The target is a bacterial Pleckstrin homology domain-containing protein from Nocardia.

Target sequence: MVEIEVTGTTVTVQVVGGHRLLSLRERLTFDLRDIAAVGPASVDLRPPWVRAPGTFFPGVIAAGTFRGKGRKEFWDTRFDGSAVQIELTGGEFTRLVVDVDEPDSTLRALRRAAAA

Starting nanobody, numbered sequentially along the chain: QVQLVETGGGLVQPGGSLRLSCTASGFTVSDYDMRWVRQAPGKGLEWLSGIESESGTITYADSVKGRFTISRDNAKNTLYLQMNSLQPDDTAVYFCAARDVRETEYGWFFFFHQYWGQGTQVTVSS

This is the structural model for those sequences.
Amino acid sequence: MVEIEVTGTTVTVQVVGGHRLLSLRERLTFDLRDIAAVGPASVDLRPPWVRAPGTFFPGVIAAGTFRGKGRKEFWDTRFDGSAVQIELTGGEFTRLVVDVDEPDSTLRALRRAAAA
Amino acid sequence: QVQLVETGGGLVQPGGSLRLSCTASGFTVSDYDMRWVRQAPGKGLEWLSGIESESGTITYADSVKGRFTISRDNAKNTLYLQMNSLQPDDTAVYFCAARDVRETEYGWFFFFHQYWGQGTQVTVSS
Repeated sequence: MVEIEVTGTTVTVQVVGGHRLLSLRERLTFDLRDIAAVGPASVDLRPPWVRAPGTFFPGVIAAGTFRGKGRKEFWDTRFDGSAVQIELTGGEFTRLVVDVDEPDSTLRALRRAAAA
Repeated sequence: QVQLVETGGGLVQPGGSLRLSCTASGFTVSDYDMRWVRQAPGKGLEWLSGIESESGTITYADSVKGRFTISRDNAKNTLYLQMNSLQPDDTAVYFCAARDVRETEYGWFFFFHQYWGQGTQVTVSS
């Protein structure tokens, strides 16, 4: 699970607890202006298949960096329906797929912030 | 051609008030997520307030909540920012901005082109 914080035009995604080891990341940041789309993530969604520093057991967990077909994605989900997707046009990753505490609330907050 | 033009900036004493206006041409303000953003000297951009397209939902940054009021007049295609209780640290260039945001029936938000005004200077000083 991650916590998402917006400060100025920077979004900080903080990886929570033991998922820092599973994903090999403590946090990542991106520019609000790089957000192209945000939406819910289906539990059937799967990361691109490529060499990835992280943990992947289909339907159980996806945590870490995943690559394929010109995409570099960060995942941190237990496939429990609490994941959101953030599509990006710039920066380190092309998409984030991450579990959050309140998905609908998070999507609305990102809309407001990305309008900045 | 799309254009945003801010007016109403100027010099004001501490405790004073100003109303900023932002007139849009080339698009309808109610179709866009509209917002005010400022940049103080030597600082980054700070989002202040916004109105969502269609729903009209209004939000404020904590730093201005209770002092600033955002509104829009769709008939005049104009966004407003009423600023009360101004202090020296409110000195900045104030920008109006618009973002084309579309919500799908599946709960996605898509963020398309955004437009910025040129800004208007607000100076709060004795």

All structures and outcomes here are computed predictions, not laboratory measurements.

The first mutant is R99T/G107D, in CDR3. The binder's R99 hydrogen-bonds to the backbone of target A114 and rests against A115, while G107 only grazes target V38, G39, P40 and L107. The result is a large predicted loss, so the starting design remains the incumbent. The mutant cannot be placed reliably; the missing arginine or the new charge could be responsible.

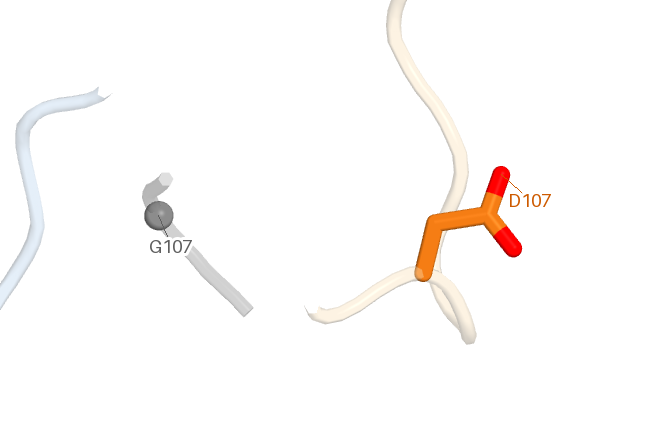
G107D overlaid on the earlier pose, with no target residue near enough to draw; close-ups show old side chains gray, new ones orange and target residues blue. Each close-up shows one of several predicted models, with close polar atoms joined by dashes; the text goes by what most predictions agree on, which may be fewer bonds.

In E52D/F111H, the binder's E52 starts out salt-bridged to target R111, and its F111 sits among target I35, A36, A37, V38, R111 and A114. Predicted affinity decreases sharply. No dependable pose emerges, but histidine may be too polar for this largely hydrophobic patch, and aspartate too short.

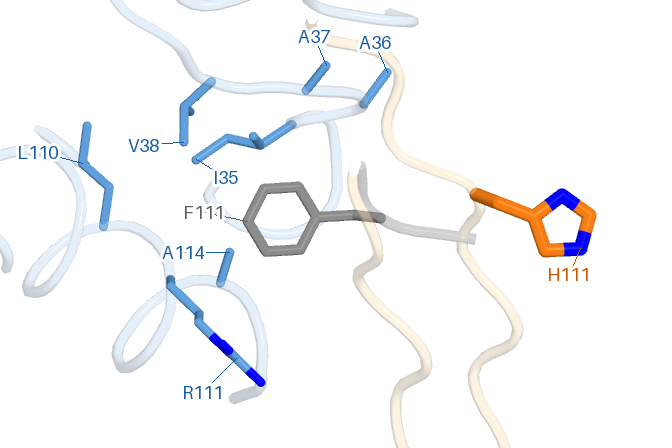
F111H overlaid near target I35 to V38, R111 and A114.

T59L/G107L/F109Y alters the glycine along with T59, which touches target R112, and F109, which lies against target V38, L107, R108 and R111. Predicted binding is reduced. The new contacts are uncertain, though leucine at 107 might strain the loop and the tyrosine hydroxyl might be costly to bury.

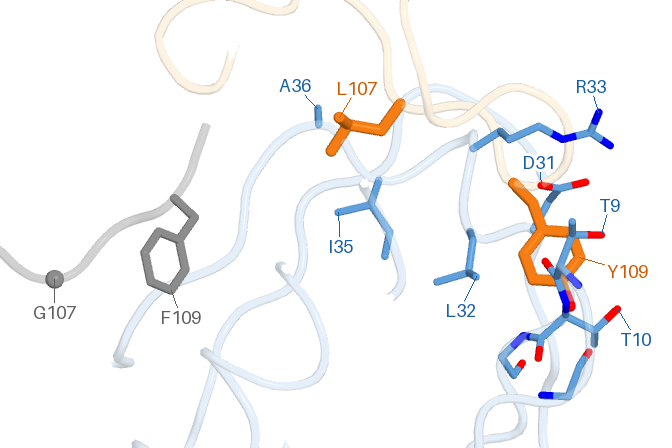
F109Y and G107L on the earlier pose, with target residues including D31, L32, R33, I35 and A36.

Next, G107R/F110S replaces the same glycine and F110, whose ring meets target A37. The modelled interface deteriorates badly, leaving no trustworthy pose. Serine probably gives up nonpolar contact, and arginine may not fit where glycine does.

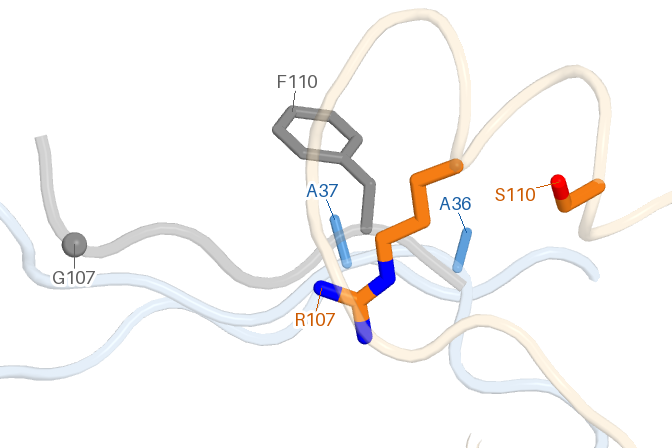
G107R and F110S overlaid beside target A36 and A37.

R99M/F111V changes the arginine that bonds to target A114 and the ring that covers the patch around target I35. The pair is predicted to be very damaging. The geometry is unresolved, but methionine cannot donate arginine's hydrogen bond, and valine presumably covers less of the patch.

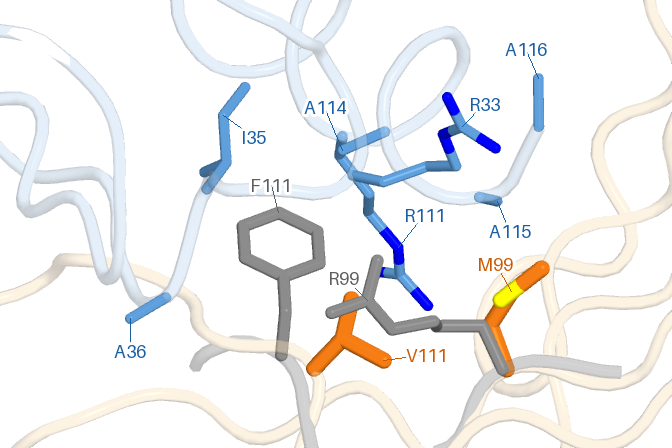
F111V and R99M overlaid near target I35, A36, R111, A114 and A115.

D33Y/R35K/V101E reaches into CDR1. The binder's D33 forms a salt bridge with target R111, which V101 also touches, and the binder's R35 contacts target A115 and A116, hydrogen-bonding to the A115 backbone. This mutant gives a predicted loss, with no clear pose. Removing the salt bridge is one plausible cause, and the added glutamate apparently does not compensate for the other mutations.

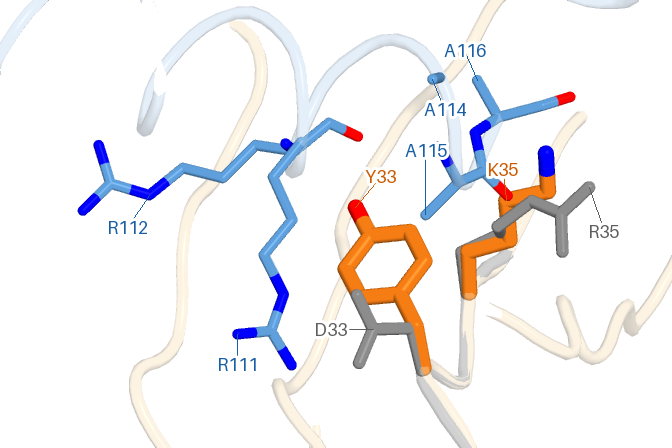
R35K and D33Y overlaid by target R111, R112 and A114 to A116.

S53E/E103Y/F111L replaces three neighbours of target R111: S53 hydrogen-bonds to it, E103 forms salt bridges with it and target R108, and the binder's F111 leans on it. Predicted binding is greatly reduced. Without a reliable structure, the loss of an aromatic face at 111 cannot be separated from the rearranged charges.

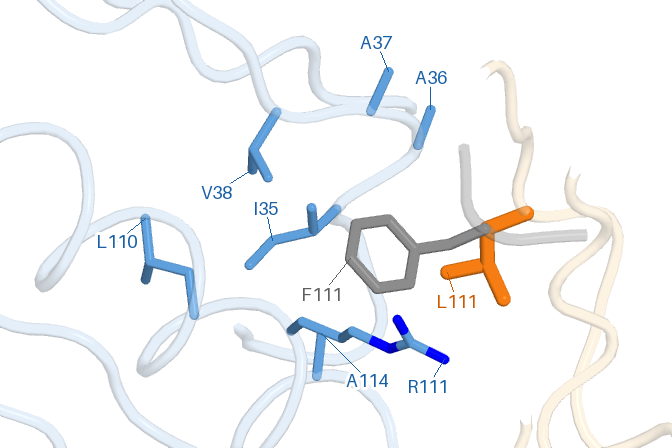
F111L overlaid among target I35 to V38, R111 and A114.

T59L/G107L/F111Y repeats the two leucines, at positions facing target R112 and V38 to P40, and adds a hydroxyl to the ring over target I35. A large predicted loss follows, and the placement is uncertain. The same leucines cost less alongside F109Y, suggesting that binder position 111 accepts tyrosine less readily than 109 does.

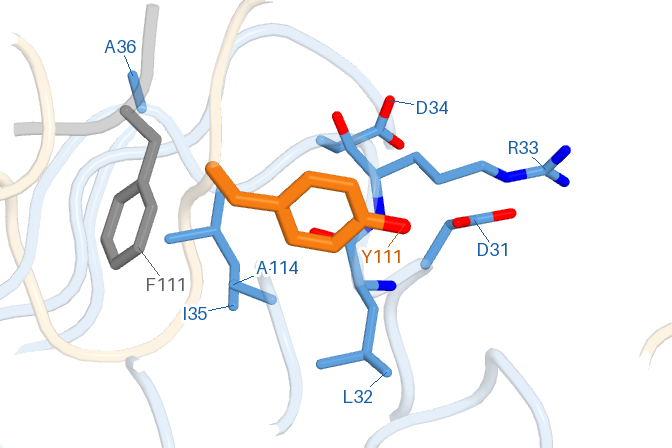
F111Y on the earlier pose, with target D31 to A36 and A114.

V101E/E103Q moves a negative charge along CDR3, from the residue paired with target R108 and R111 to the site of a valine touching R111. Predicted affinity decreases steeply. No pose is well supported, but the net charge is unchanged, so the acid's location or the valine's packing probably matters.

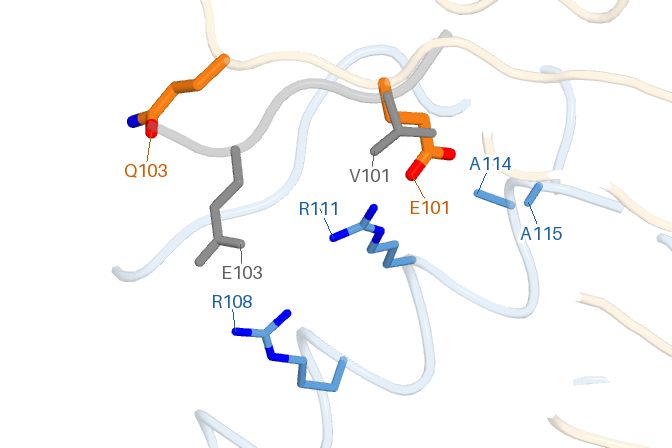
E103Q and V101E overlaid near target R108, R111, A114 and A115.

T57E/D100E/F109W changes two residues with no steady target contact, plus the ring against target V38, L107, R108 and R111. Predicted binding is improved, and this mutant becomes the incumbent. E57 forms a salt bridge with target R112, while W109 keeps the old ring's neighbours and its backbone hydrogen bond to V38. The binder's W108 gains a hydrogen bond to the target P40 backbone, although R35, S53 and T59 give up some contact. The new charge pair and broader ring are likely contributors, but neither is tested alone.

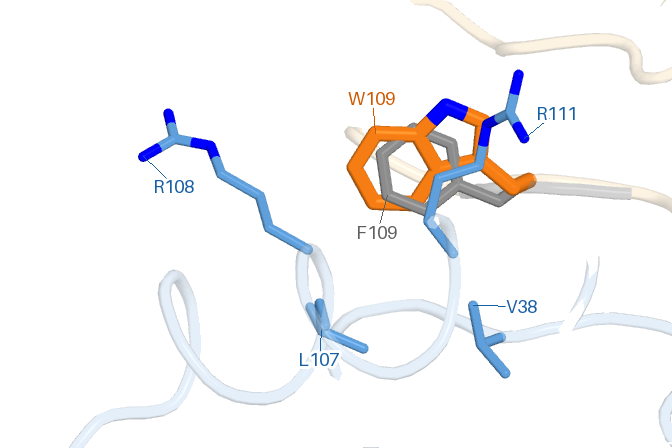
F109W against target V38, L107, R108 and R111.

On this background, E52Q/E57Y/R99S removes the charges that touch target R111, pair with R112 and bond to the A114 backbone, respectively. The modelled interface deteriorates. Q52 hydrogen-bonds to the backbones of target R111, R112 and A114, but Y57 merely rests on R112, S99 has no steady partner, and the binder's R35 loses its bond to target A115. The new bonds seem not to repay these losses.

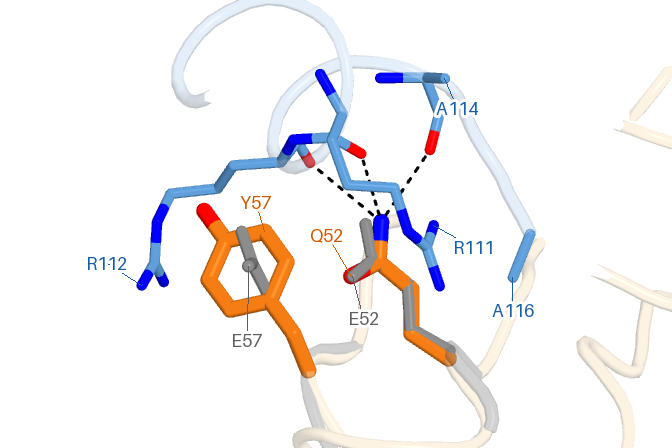
E52Q and E57Y near target R111, R112, A114 and A116, with the old binder laid onto the new pose.

T59A/F111W trims a threonine that now only brushes target R112 and enlarges the ring on target I35, A36, A37, R111 and A114. Predicted affinity increases, and both mutations are carried forward. W111 also reaches target V38, while A59 makes no steady contact. Elsewhere, E52 meets target A115 and S53 regains its bond to target R111. Fuller packing or a resettled CDR2 could explain the gain.

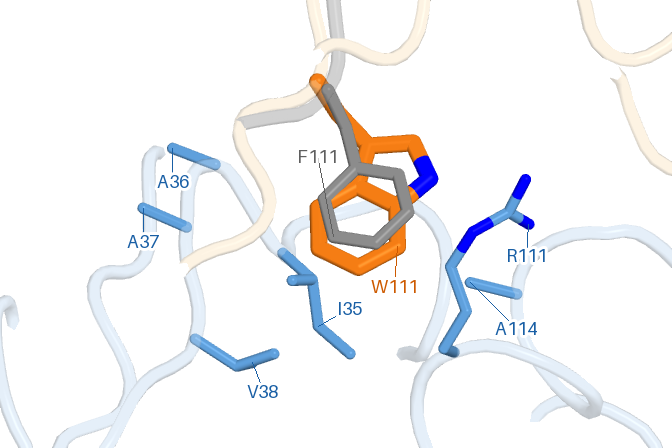
F111W among target I35 to V38, R111 and A114.

D33F/G107A/F110Y replaces the aspartate paired with target R111, the glycine skimming target V38 to P40, and the ring on target A37. The combination is predicted to be highly damaging and yields no credible pose. Losing the salt bridge is a reasonable suspect, as with D33Y, though the other mutations may contribute.

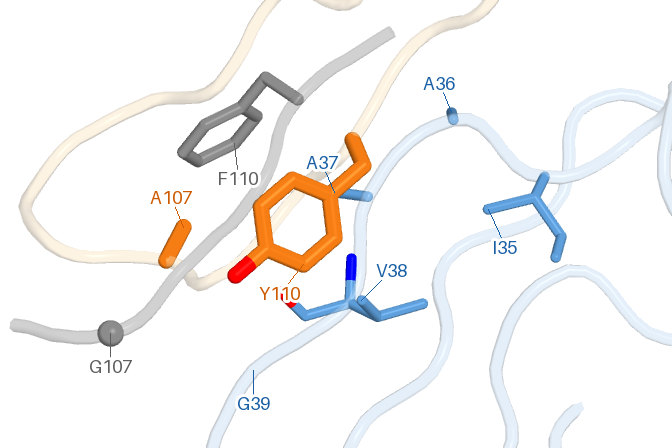
F110Y and G107A overlaid along target I35 to G39.

R35I/E57D changes an arginine that now hydrogen-bonds to the backbones of target A114, A115 and A116, and the glutamate paired with target R112. Predicted binding is much reduced. The pose is undetermined, but isoleucine's side chain cannot make those bonds, and aspartate may fall short of R112.

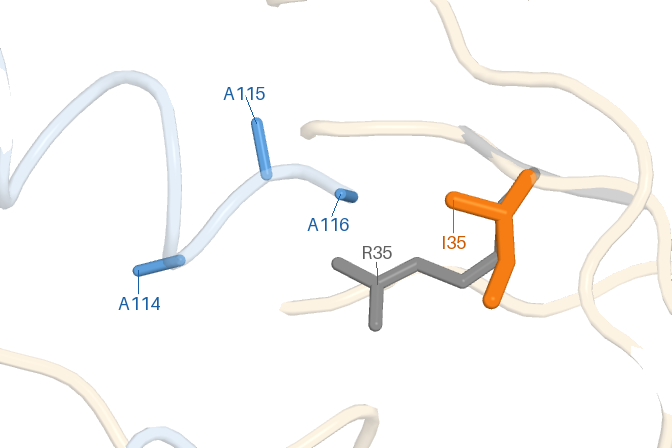
R35I overlaid beside target A114, A115 and A116.

W109F/W111F shrinks two tryptophans, one lying between target V38 and the helix, the other over the patch around target I35. The outcome is a predicted loss. Both positions keep their backbone hydrogen bonds, but F109 no longer reaches target R108, nor F111 target V38. The binder's S53 and W108 also lose hydrogen bonds. A larger ring seems useful in at least one of the two positions.

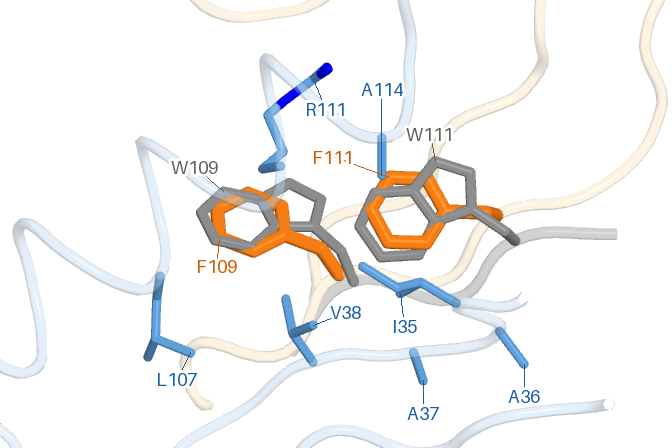
W111F and W109F with target I35 to V38, L107, R111 and A114.

In E52F/G107A, the outgoing glutamate lies against target R111 and A115, and the glycine lightly touches target V38 to P40 and L107. The modelled interface deteriorates severely, with no settled pose. Phenylalanine may crowd the helix, or the loop may need glycine's flexibility.

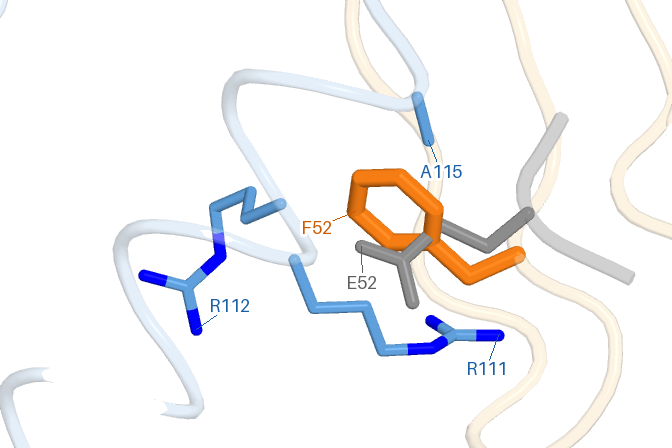
E52F near target R111, R112 and A115.

V101W/Y106K replaces the valine on target R111 and a tyrosine that just reaches target P40. Predicted affinity decreases greatly. The new contacts cannot be read with confidence, though tryptophan may be too bulky for the valine's place.

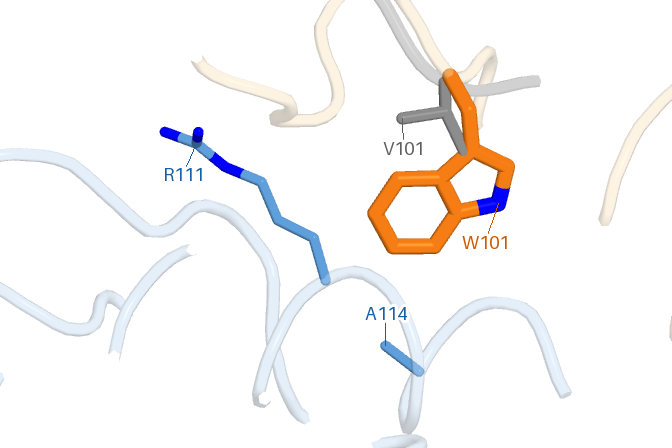
V101W beside target R111 and A114.

E54G/W111F changes a CDR2 glutamate with no steady target contact and the tryptophan covering target I35 to V38, R111 and A114. The pair is predicted to be advantageous and gives the new incumbent. G54 has no steady partner either, and F111 keeps the tryptophan's neighbours except V38, so the contacts do not explain the gain. Glycine may relax CDR2. The result also suggests that the W109F/W111F loss owes more to position 109.

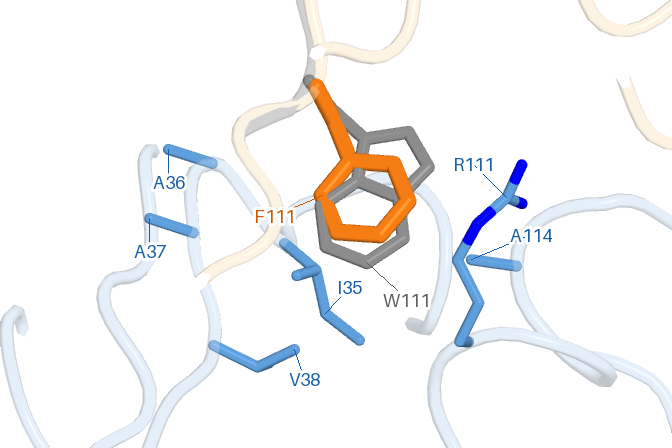
W111F among target I35 to V38, R111 and A114.

The best design overall carries E54G/T57E/T59A/D100E/F109W, with a confidently modelled interface and a large predicted gain over the start.

Final sequence: QVQLVETGGGLVQPGGSLRLSCTASGFTVSDYDMRWVRQAPGKGLEWLSGIESGSGEIAYADSVKGRFTISRDNAKNTLYLQMNSLQPDDTAVYFCAAREVRETEYGWWFFFHQYWGQGTQVTVSS

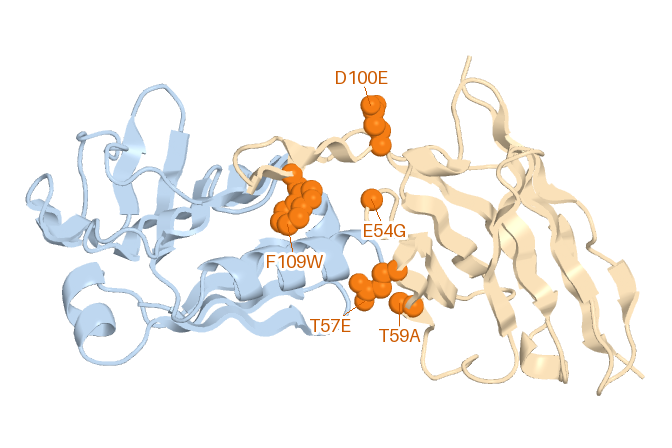
The whole final complex, with the target pale blue, the binder pale orange and side chains that differ from the start as orange spheres.

The predictions favor an aromatic CDR3 stretch laid along the target's A36 to P40 strand, with backbone hydrogen bonds from binder positions 109 and 111 to target V38 and A36. The binder's W108 covers target A37 to P40 and Q85, F110 rests on A37, and W109 spans strand and helix. Binder position 111 suits phenylalanine or tryptophan.

Along the target helix, they favor acids placed to meet arginines: binder D33 at target R111, flanked by E52 and a compact V101, and binder E57 at target R112. The binder's R35 and R99 donate hydrogen bonds to the target backbone, at A114 and A115 and at I35 respectively, while framework W47 covers target A116.

They disfavor removing those acids or arginines, replacing binder G107, adding bulk at 52 or 101, and putting histidine, tyrosine or an aliphatic residue at 111. Every mutant combines mutations, so each single-position preference remains an inference.